Student: The target is a PTS EIIB type-2 domain-containing protein from Bacillota.

Target sequence: MIKKKALVACGCGVASSTIVAKKIEDYCAERDIKVEWRICKAAEIPSLADMMKPDVIVSITAVPDLGNGIPVFDGKPFLTGIGVDKRLAEIYQVMQK

Starting minibinder: MRYIIVIVTKEEEHGPPPLYIVRVEHFDENGRLTLVLENAFEMPEMARGIVEYLYEELGSEKLREMIRKIKRGEFNIAYRIPLPQ

A model of the two together, with the target as the first chain:
């Protein structure tokens, strides 16, 4: 089983971030990828990305260019229920590399 | 036809600052509620951003009107948005 890391940032509720992270985890687990995730505030992204070296970042707010090539995805589909399957598939495509 | 109800509320009871709540309720073709997503923000532009994302995906004039109302400082708005095939 392939192990990958995700950094999930929401600007407000911790519960929403957990739901987003769980959806990514479950989607990838069905496809032989174990996702280890950490939740943070948007302001914490640069330092946590440097320390953790995640394979993806998912955020509802803008993320500054970190200069490290880590893919960033907009988390808004998970807050609305619109476009979720497409976003999950996009994240998975990055994870399987 | 499936649809969503998009609700944007300004909640002041527990502030300052107020909370801006975006609730999206999903309904199936029989009018049954299938999913509720509710998120609170401290800044109105974040709540507007959720509605702007929905407008980009769905193109509904009601969502555009909701964006205009939020920009004018008008809240406590609910619109029913059909989800086309």
């Amino acid at each position: 089983m392939i192990k990958k890391k995700a950094l999930v940032a929401c600007g407000c509720g911790v519960a929403s971030s957990t739901i987003v992270a769980k959806k990514i985890e479950d989607y990838c687990a069905e496809r032989d990828i174990k996702v280890e995730w950490r939740i943070c505030k948007a302001a914490e992204i640069p330092s946590l990305a440097d320390m953790m070296k995640p394979d993806v970042i998912v955020s509802i707010t803008a993320v500054p260019d970190l200069g490290n090539g880590i893919p960033v995805f907009d988390g808004k589909p998970f807050l609305t229920g619109i476009g979720v399957d497409k976003r999950l598939a996009e994240i998975y495509q990055v994870m399987q590399k | 036809m499936r649809y969503i109800i998009v609700i944007v509320t300004k909640e002041e009871e527990h502030g300052p600052p107020p909370l801006y709540i975006v609730r999206v309720e999903h309904f199936d073709e029989n009018g049954r509620l299938t999913l509720v997503l509710e998120n609170a923000f401290e800044m109105p532009e974040m709540a507007r951003g959720i509605v702007e994302y929905l407008y980009e995906e769905l193109g509904s004039e009601k969502l555009r009107e909701m964006i205009r109302k939020i920009k004018r400082g008008e809240f406590n708005i609910a619109y029913r948005i059909p989800l086309p095939q």

Tutor: All structures and binding outcomes here are computed, not measured.

Student: Is the E13R, G49S variant worth synthesizing for tighter binding?

Tutor: Likely yes: it is predicted to bind better and becomes the current lead. Binder loop position 13 has no stable target contact as Glu or Arg, and helix position 49 only grazes target Lys76 as Gly or Ser. The contacts don't explain the gain or show which mutation is responsible.

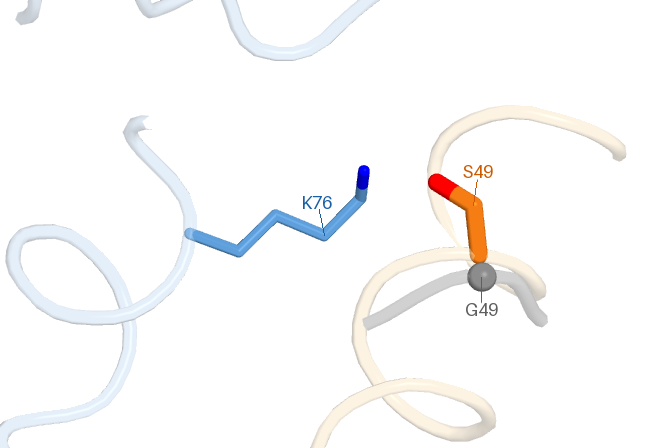
G49S beside target Lys76, with the old side chain gray, the new one orange and target residues blue. Each close-up shows one of several predicted models, with close polar atoms joined by dashes; the text follows the consensus of the predictions, so the two can differ.

Student: Are N39Q and L58A neutral together?

Tutor: Yes, they are predicted to be, so the lead stays. On the binder's third strand, Gln39 keeps Asn39's contact with target Leu79 but loses its hydrogen bond to Ser16. Ala58 gives up a faint touch on target Ile82. Neither lost contact seems essential.

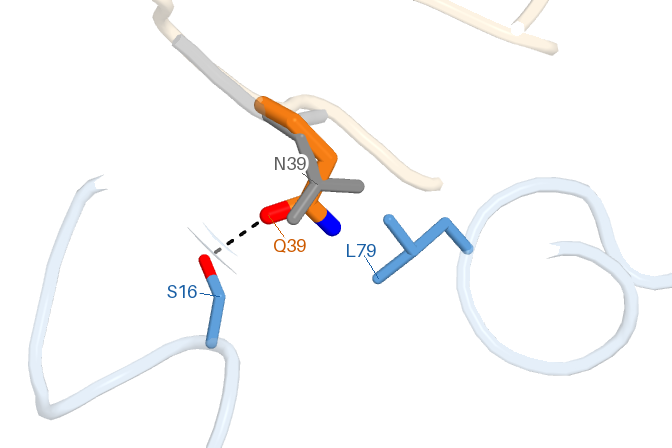
N39Q with target Ser16 and Leu79.

Student: After V24A, how does the binder compare with the current lead?

Tutor: Predicted binding is comparable, and Val24 stays. On the second strand, the smaller Ala still rests against target Thr80, while binder Ile4 picks up target Ile82. Valine's extra bulk appears dispensable.

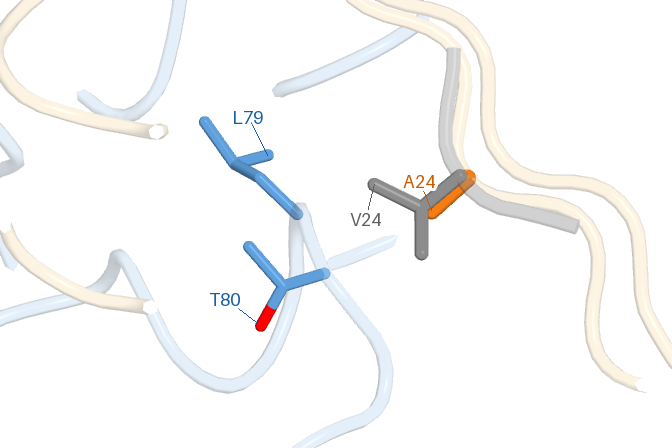
V24A with target Leu79 and Thr80.

Student: What is the net effect of A40L with F41Y?

Tutor: A large predicted loss, so both are dropped. On the third strand, Ala40 only brushes target Cys12, whereas Leu40 makes a backbone-to-backbone hydrogen bond with it and meets Gly13. Phe41 lies against target Ile60, Tyr41 against Gly11. The binder shifts: Val24 leaves target Thr80, and binder His26 loses Gly81 and moves its hydrogen bond from Thr80's backbone to Leu79's. The new contacts apparently fail to repay that disruption.

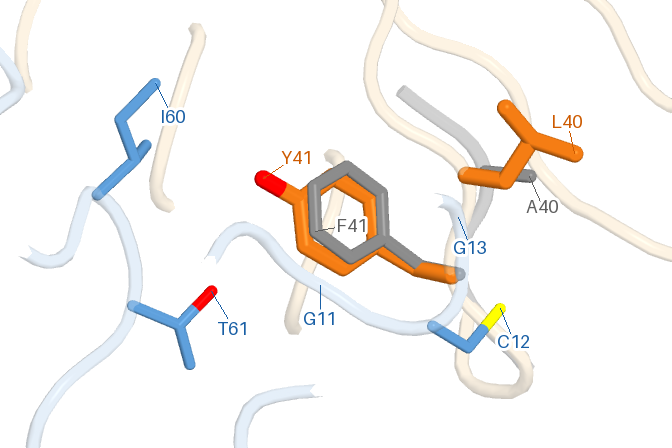
F41Y and A40L with target Gly11, Cys12, Gly13, Ile60 and Thr61, the old binder laid onto the new pose.

Student: Is S49D predicted to improve on the current lead?

Tutor: No, it is roughly equal, and Ser49 stays. Asp might be expected to pair with target Lys76, but like Ser it hardly reaches it. Binder Met46 also loses target Thr61, at no evident cost.

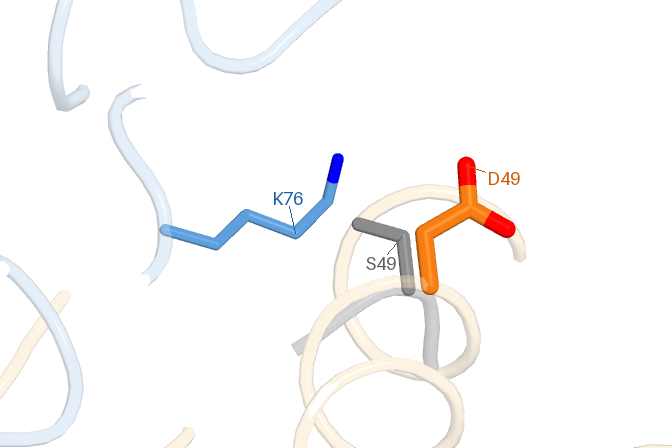
S49D beside target Lys76.

Student: Would I50D with Y53M be worth making?

Tutor: No, it probably binds far worse, and the lead stands. In the lead's helix, Ile50 leans on target Lys76, while Tyr53 covers Lys76, Pro77 and Thr80 and hydrogen-bonds to Ile82's backbone. The variant cannot be placed reliably, so its contacts are unknown. Burying a charge or losing the ring and its hydroxyl could each be responsible.

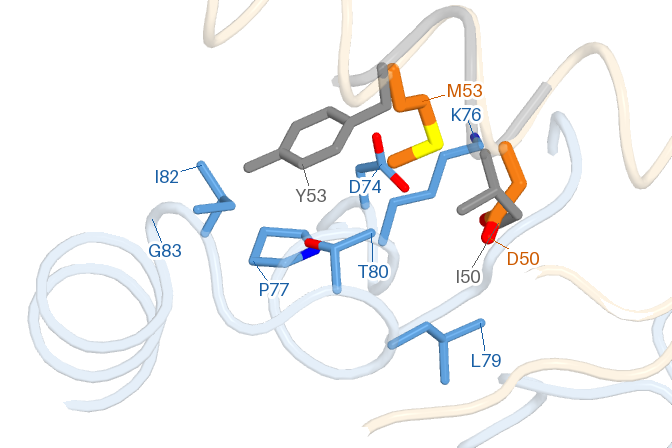
Y53M and I50D laid onto the earlier pose, with target residues including Lys76, Pro77, Thr80 and Ile82.

Student: Is R13E with M46E a neutral change?

Tutor: No, it is predicted to be strongly detrimental and is discarded. Met46, in the helix, lies against target Ile60 and Thr61; Glu46 holds neither. Binder Val24 also loses target Thr80, and binder His26 and Leu83 lose Ile82. A carboxylate probably suits that largely nonpolar patch poorly. Position 13 still makes no stable contact, but undoing part of the first round may contribute.

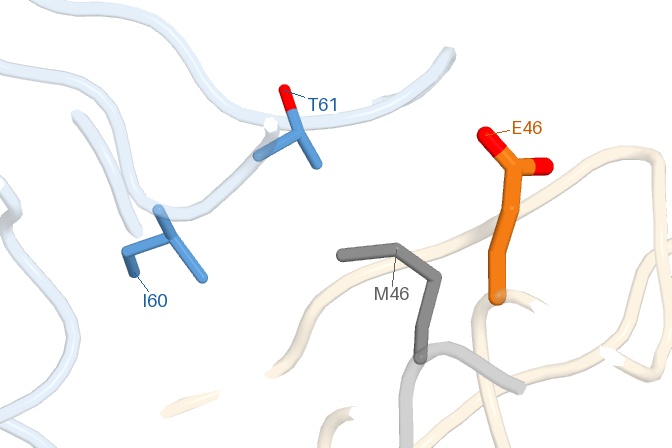
M46E with target Ile60 and Thr61.

Student: How does M1G compare with the current lead?

Tutor: It is predicted to bind better and becomes the lead, keeping Arg13 and Ser49. Neither Met nor Gly at the binder's N-terminus holds a contact with the target, so the contacts leave this gain unexplained.

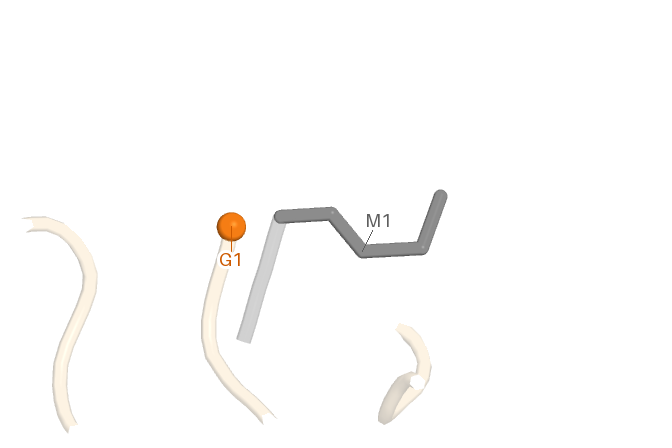
M1G, with no target residue close enough to draw.

Student: What is the net effect of S49Y with L54F?

Tutor: A large loss in predicted binding, so neither is kept. Tyr49 only skims target Lys76, as Ser does, and Phe54 meets target Thr80 and Ile82, as Leu does. Elsewhere, binder His26 loses target Ile82, and binder Leu37 and Asn39 lose Leu79. Extra bulk on the helix may pry the strands off the target, though either ring could be the cause.

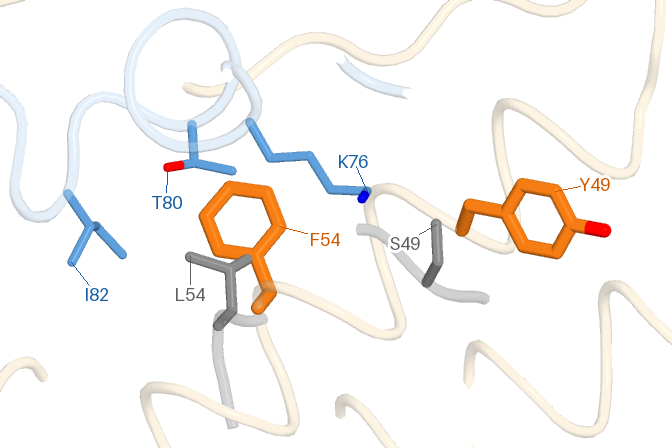
L54F and S49Y with target Lys76, Thr80 and Ile82.

Student: Is M46L with I50L a predicted improvement?

Tutor: No, it is about level, and the lead is unchanged. Leu46 loses target Ile60 and only grazes Thr61. Leu50 keeps target Lys76 and adds Leu79 and Thr80, while binder Asn39 gains a hydrogen bond to Leu79's backbone. Gains and losses may cancel, with both positions remaining hydrophobic.

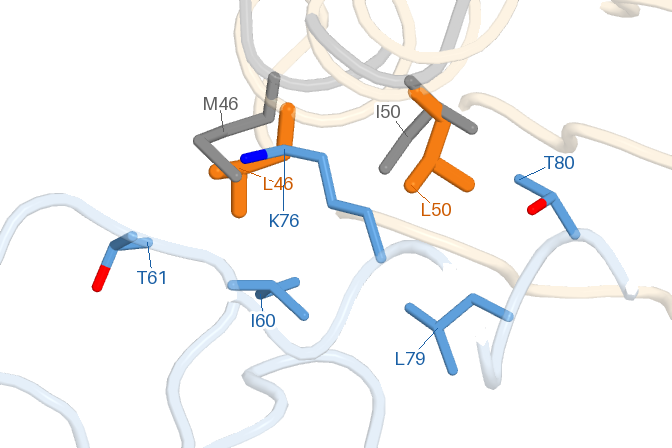
I50L and M46L with target Ile60, Thr61, Lys76, Leu79 and Thr80.

Student: Is E57Q worth synthesizing for tighter binding?

Tutor: Probably not; predicted binding looks unchanged, and Glu57 stays. Both residues reach from the helix to target Ile82, suggesting that the contact depends on their shared carbon chain rather than on charge.

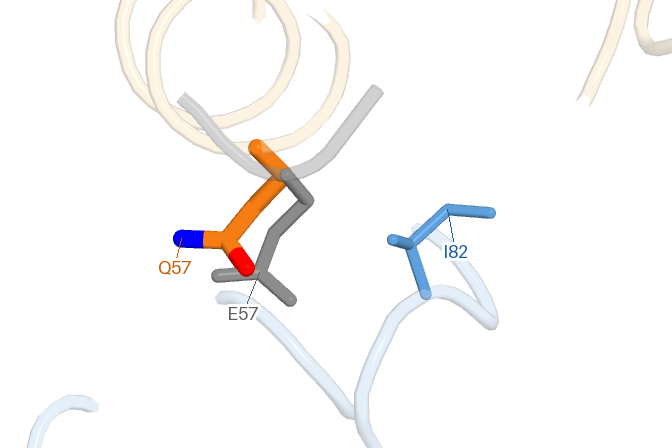
E57Q beside target Ile82.

Student: Is A40L neutral on its own?

Tutor: Yes, in the prediction, and Ala40 stays. Leu, like Ala, just brushes target Cys12, and binder Asn39 gains a hydrogen bond to target Leu79's backbone. This suggests that the fourth round's loss comes from F41Y or from the combination.

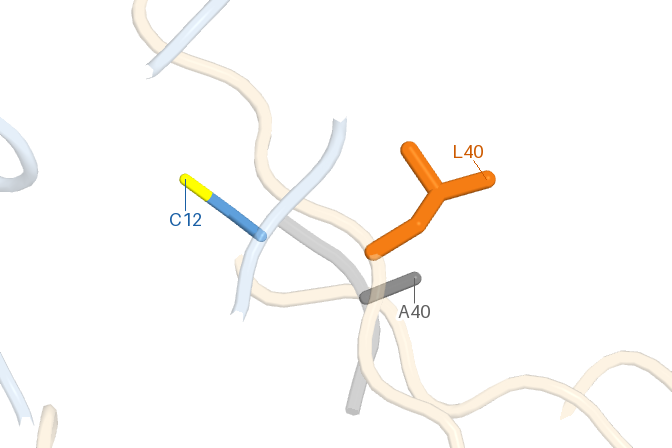
A40L beside target Cys12.

Student: How does L58V compare with the current lead?

Tutor: Its modelled binding is similar, so Leu58 stays. Val loses this helix position's slight touch on target Ile82, as Ala does in the second round, so that contact seems to add little.

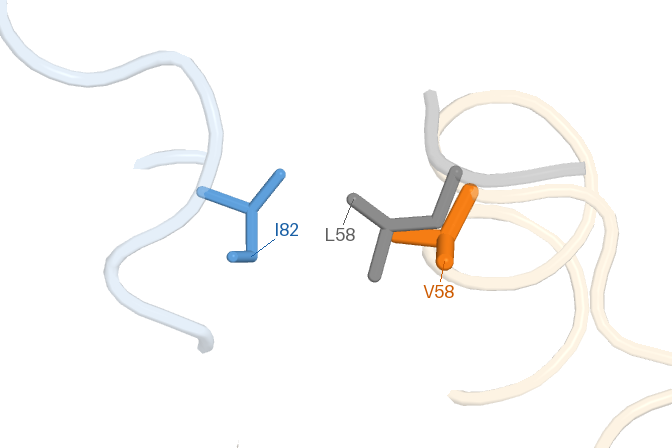
L58V with target Ile82.

Student: What is the net effect of L35F?

Tutor: None is predicted, and it is not adopted. On the third strand, Leu35 hardly reaches target Gly81, whereas Phe settles against it. A fuller contact does not necessarily bring a gain.

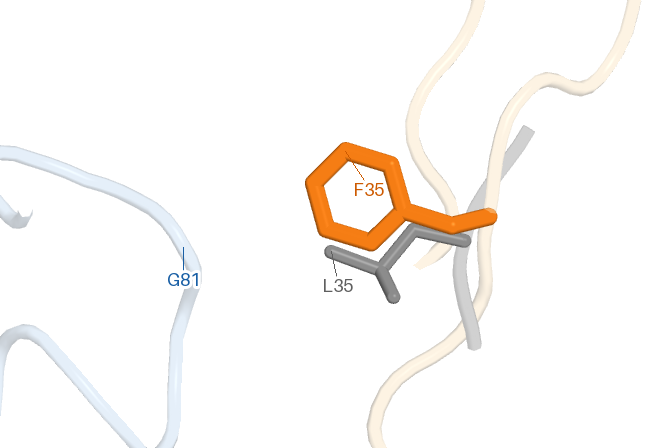
L35F beside target Gly81.

Student: Is H26S with I50D predicted to be an improvement?

Tutor: No, a big step backward, and the lead holds. His26, on the second strand, hydrogen-bonds to target Thr80's backbone and touches Gly81 and Ile82; Ile50 sits against target Lys76. The variant has no dependable placement. Ser is probably too short to replace His, and Asp50 now features in two heavy losses, but neither mutation is tested alone.

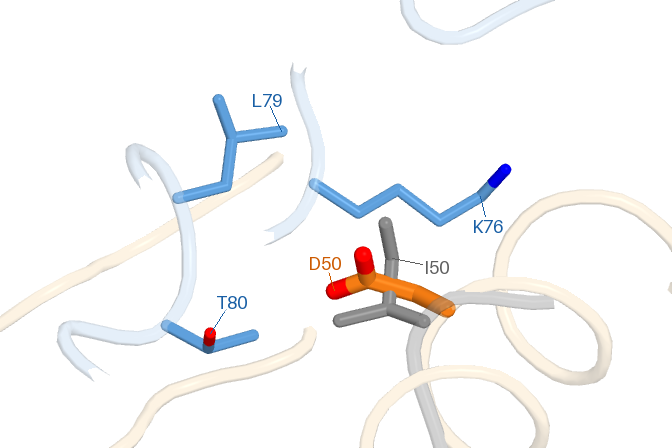
I50D laid onto the earlier pose, with target Lys76, Leu79 and Thr80.

Student: Would A40I with L54R be worth making?

Tutor: No, predicted binding is far worse, and both are dropped. In the lead, Ala40 grazes target Cys12 and Leu54 nestles against Thr80 and Ile82; the variant's position is too uncertain to read contacts. Since position 40 tolerates Leu, the likelier cause is Arg's charge and length in a hydrophobic contact, although beta-branched Ile40 is not ruled out.

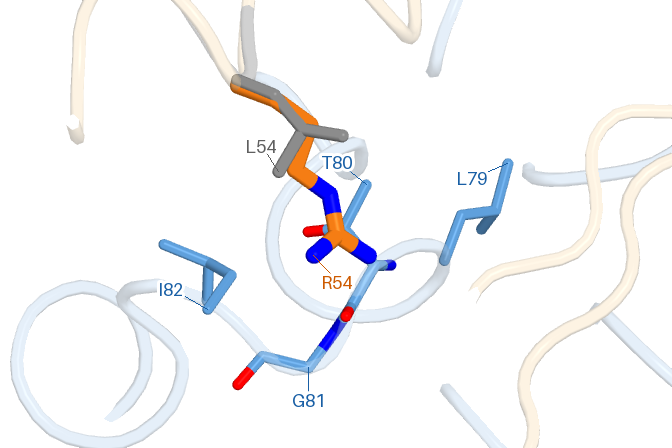
L54R laid onto the earlier pose, with target Leu79, Thr80, Gly81 and Ile82.

Student: Which design is best overall?

Tutor: The one carrying M1G, E13R and G49S. It is predicted to bind far better than the start, with a confidently modelled interface, although none of these mutations adds a clear target contact.

Final sequence: GRYIIVIVTKEERHGPPPLYIVRVEHFDENGRLTLVLENAFEMPEMARSIVEYLYEELGSEKLREMIRKIKRGEFNIAYRIPLPQ

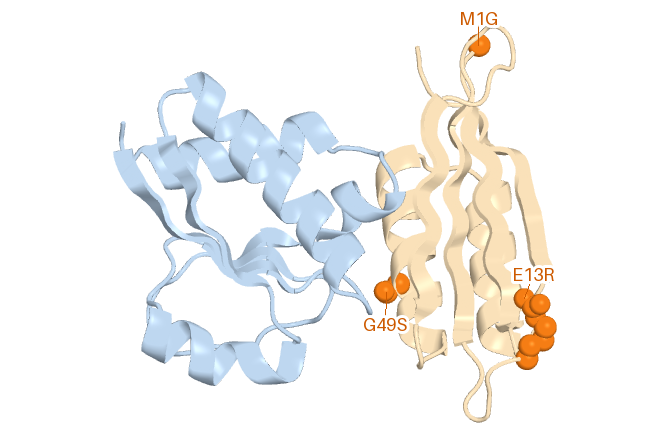
The final complex, with the target pale blue, the binder pale orange and side chains that differ from the start as orange spheres.

Student: What does this target want from a binder?

Tutor: The predictions favor mostly nonpolar cover for the target's Lys76 to Ile82 stretch, plus hydrogen bonds to its backbone. Binder His26 and Tyr53 supply those bonds, to Thr80 and Ile82, and look worth keeping. Around them, the favored binder residues are Leu37 against target Leu79 and Thr80, Ile or Leu at 50 against Lys76, Leu54 against Thr80 and Ile82, and a hydrophobic residue at 46 facing Ile60 and Thr61.

Binder positions 24, 35, 39, 40, 57 and 58 tolerate modest changes without predicted gain. The predictions argue against charges at 46, 50 or 54, Tyr at 41, and rings at 49 and 54 together, though each warning rests on paired mutations.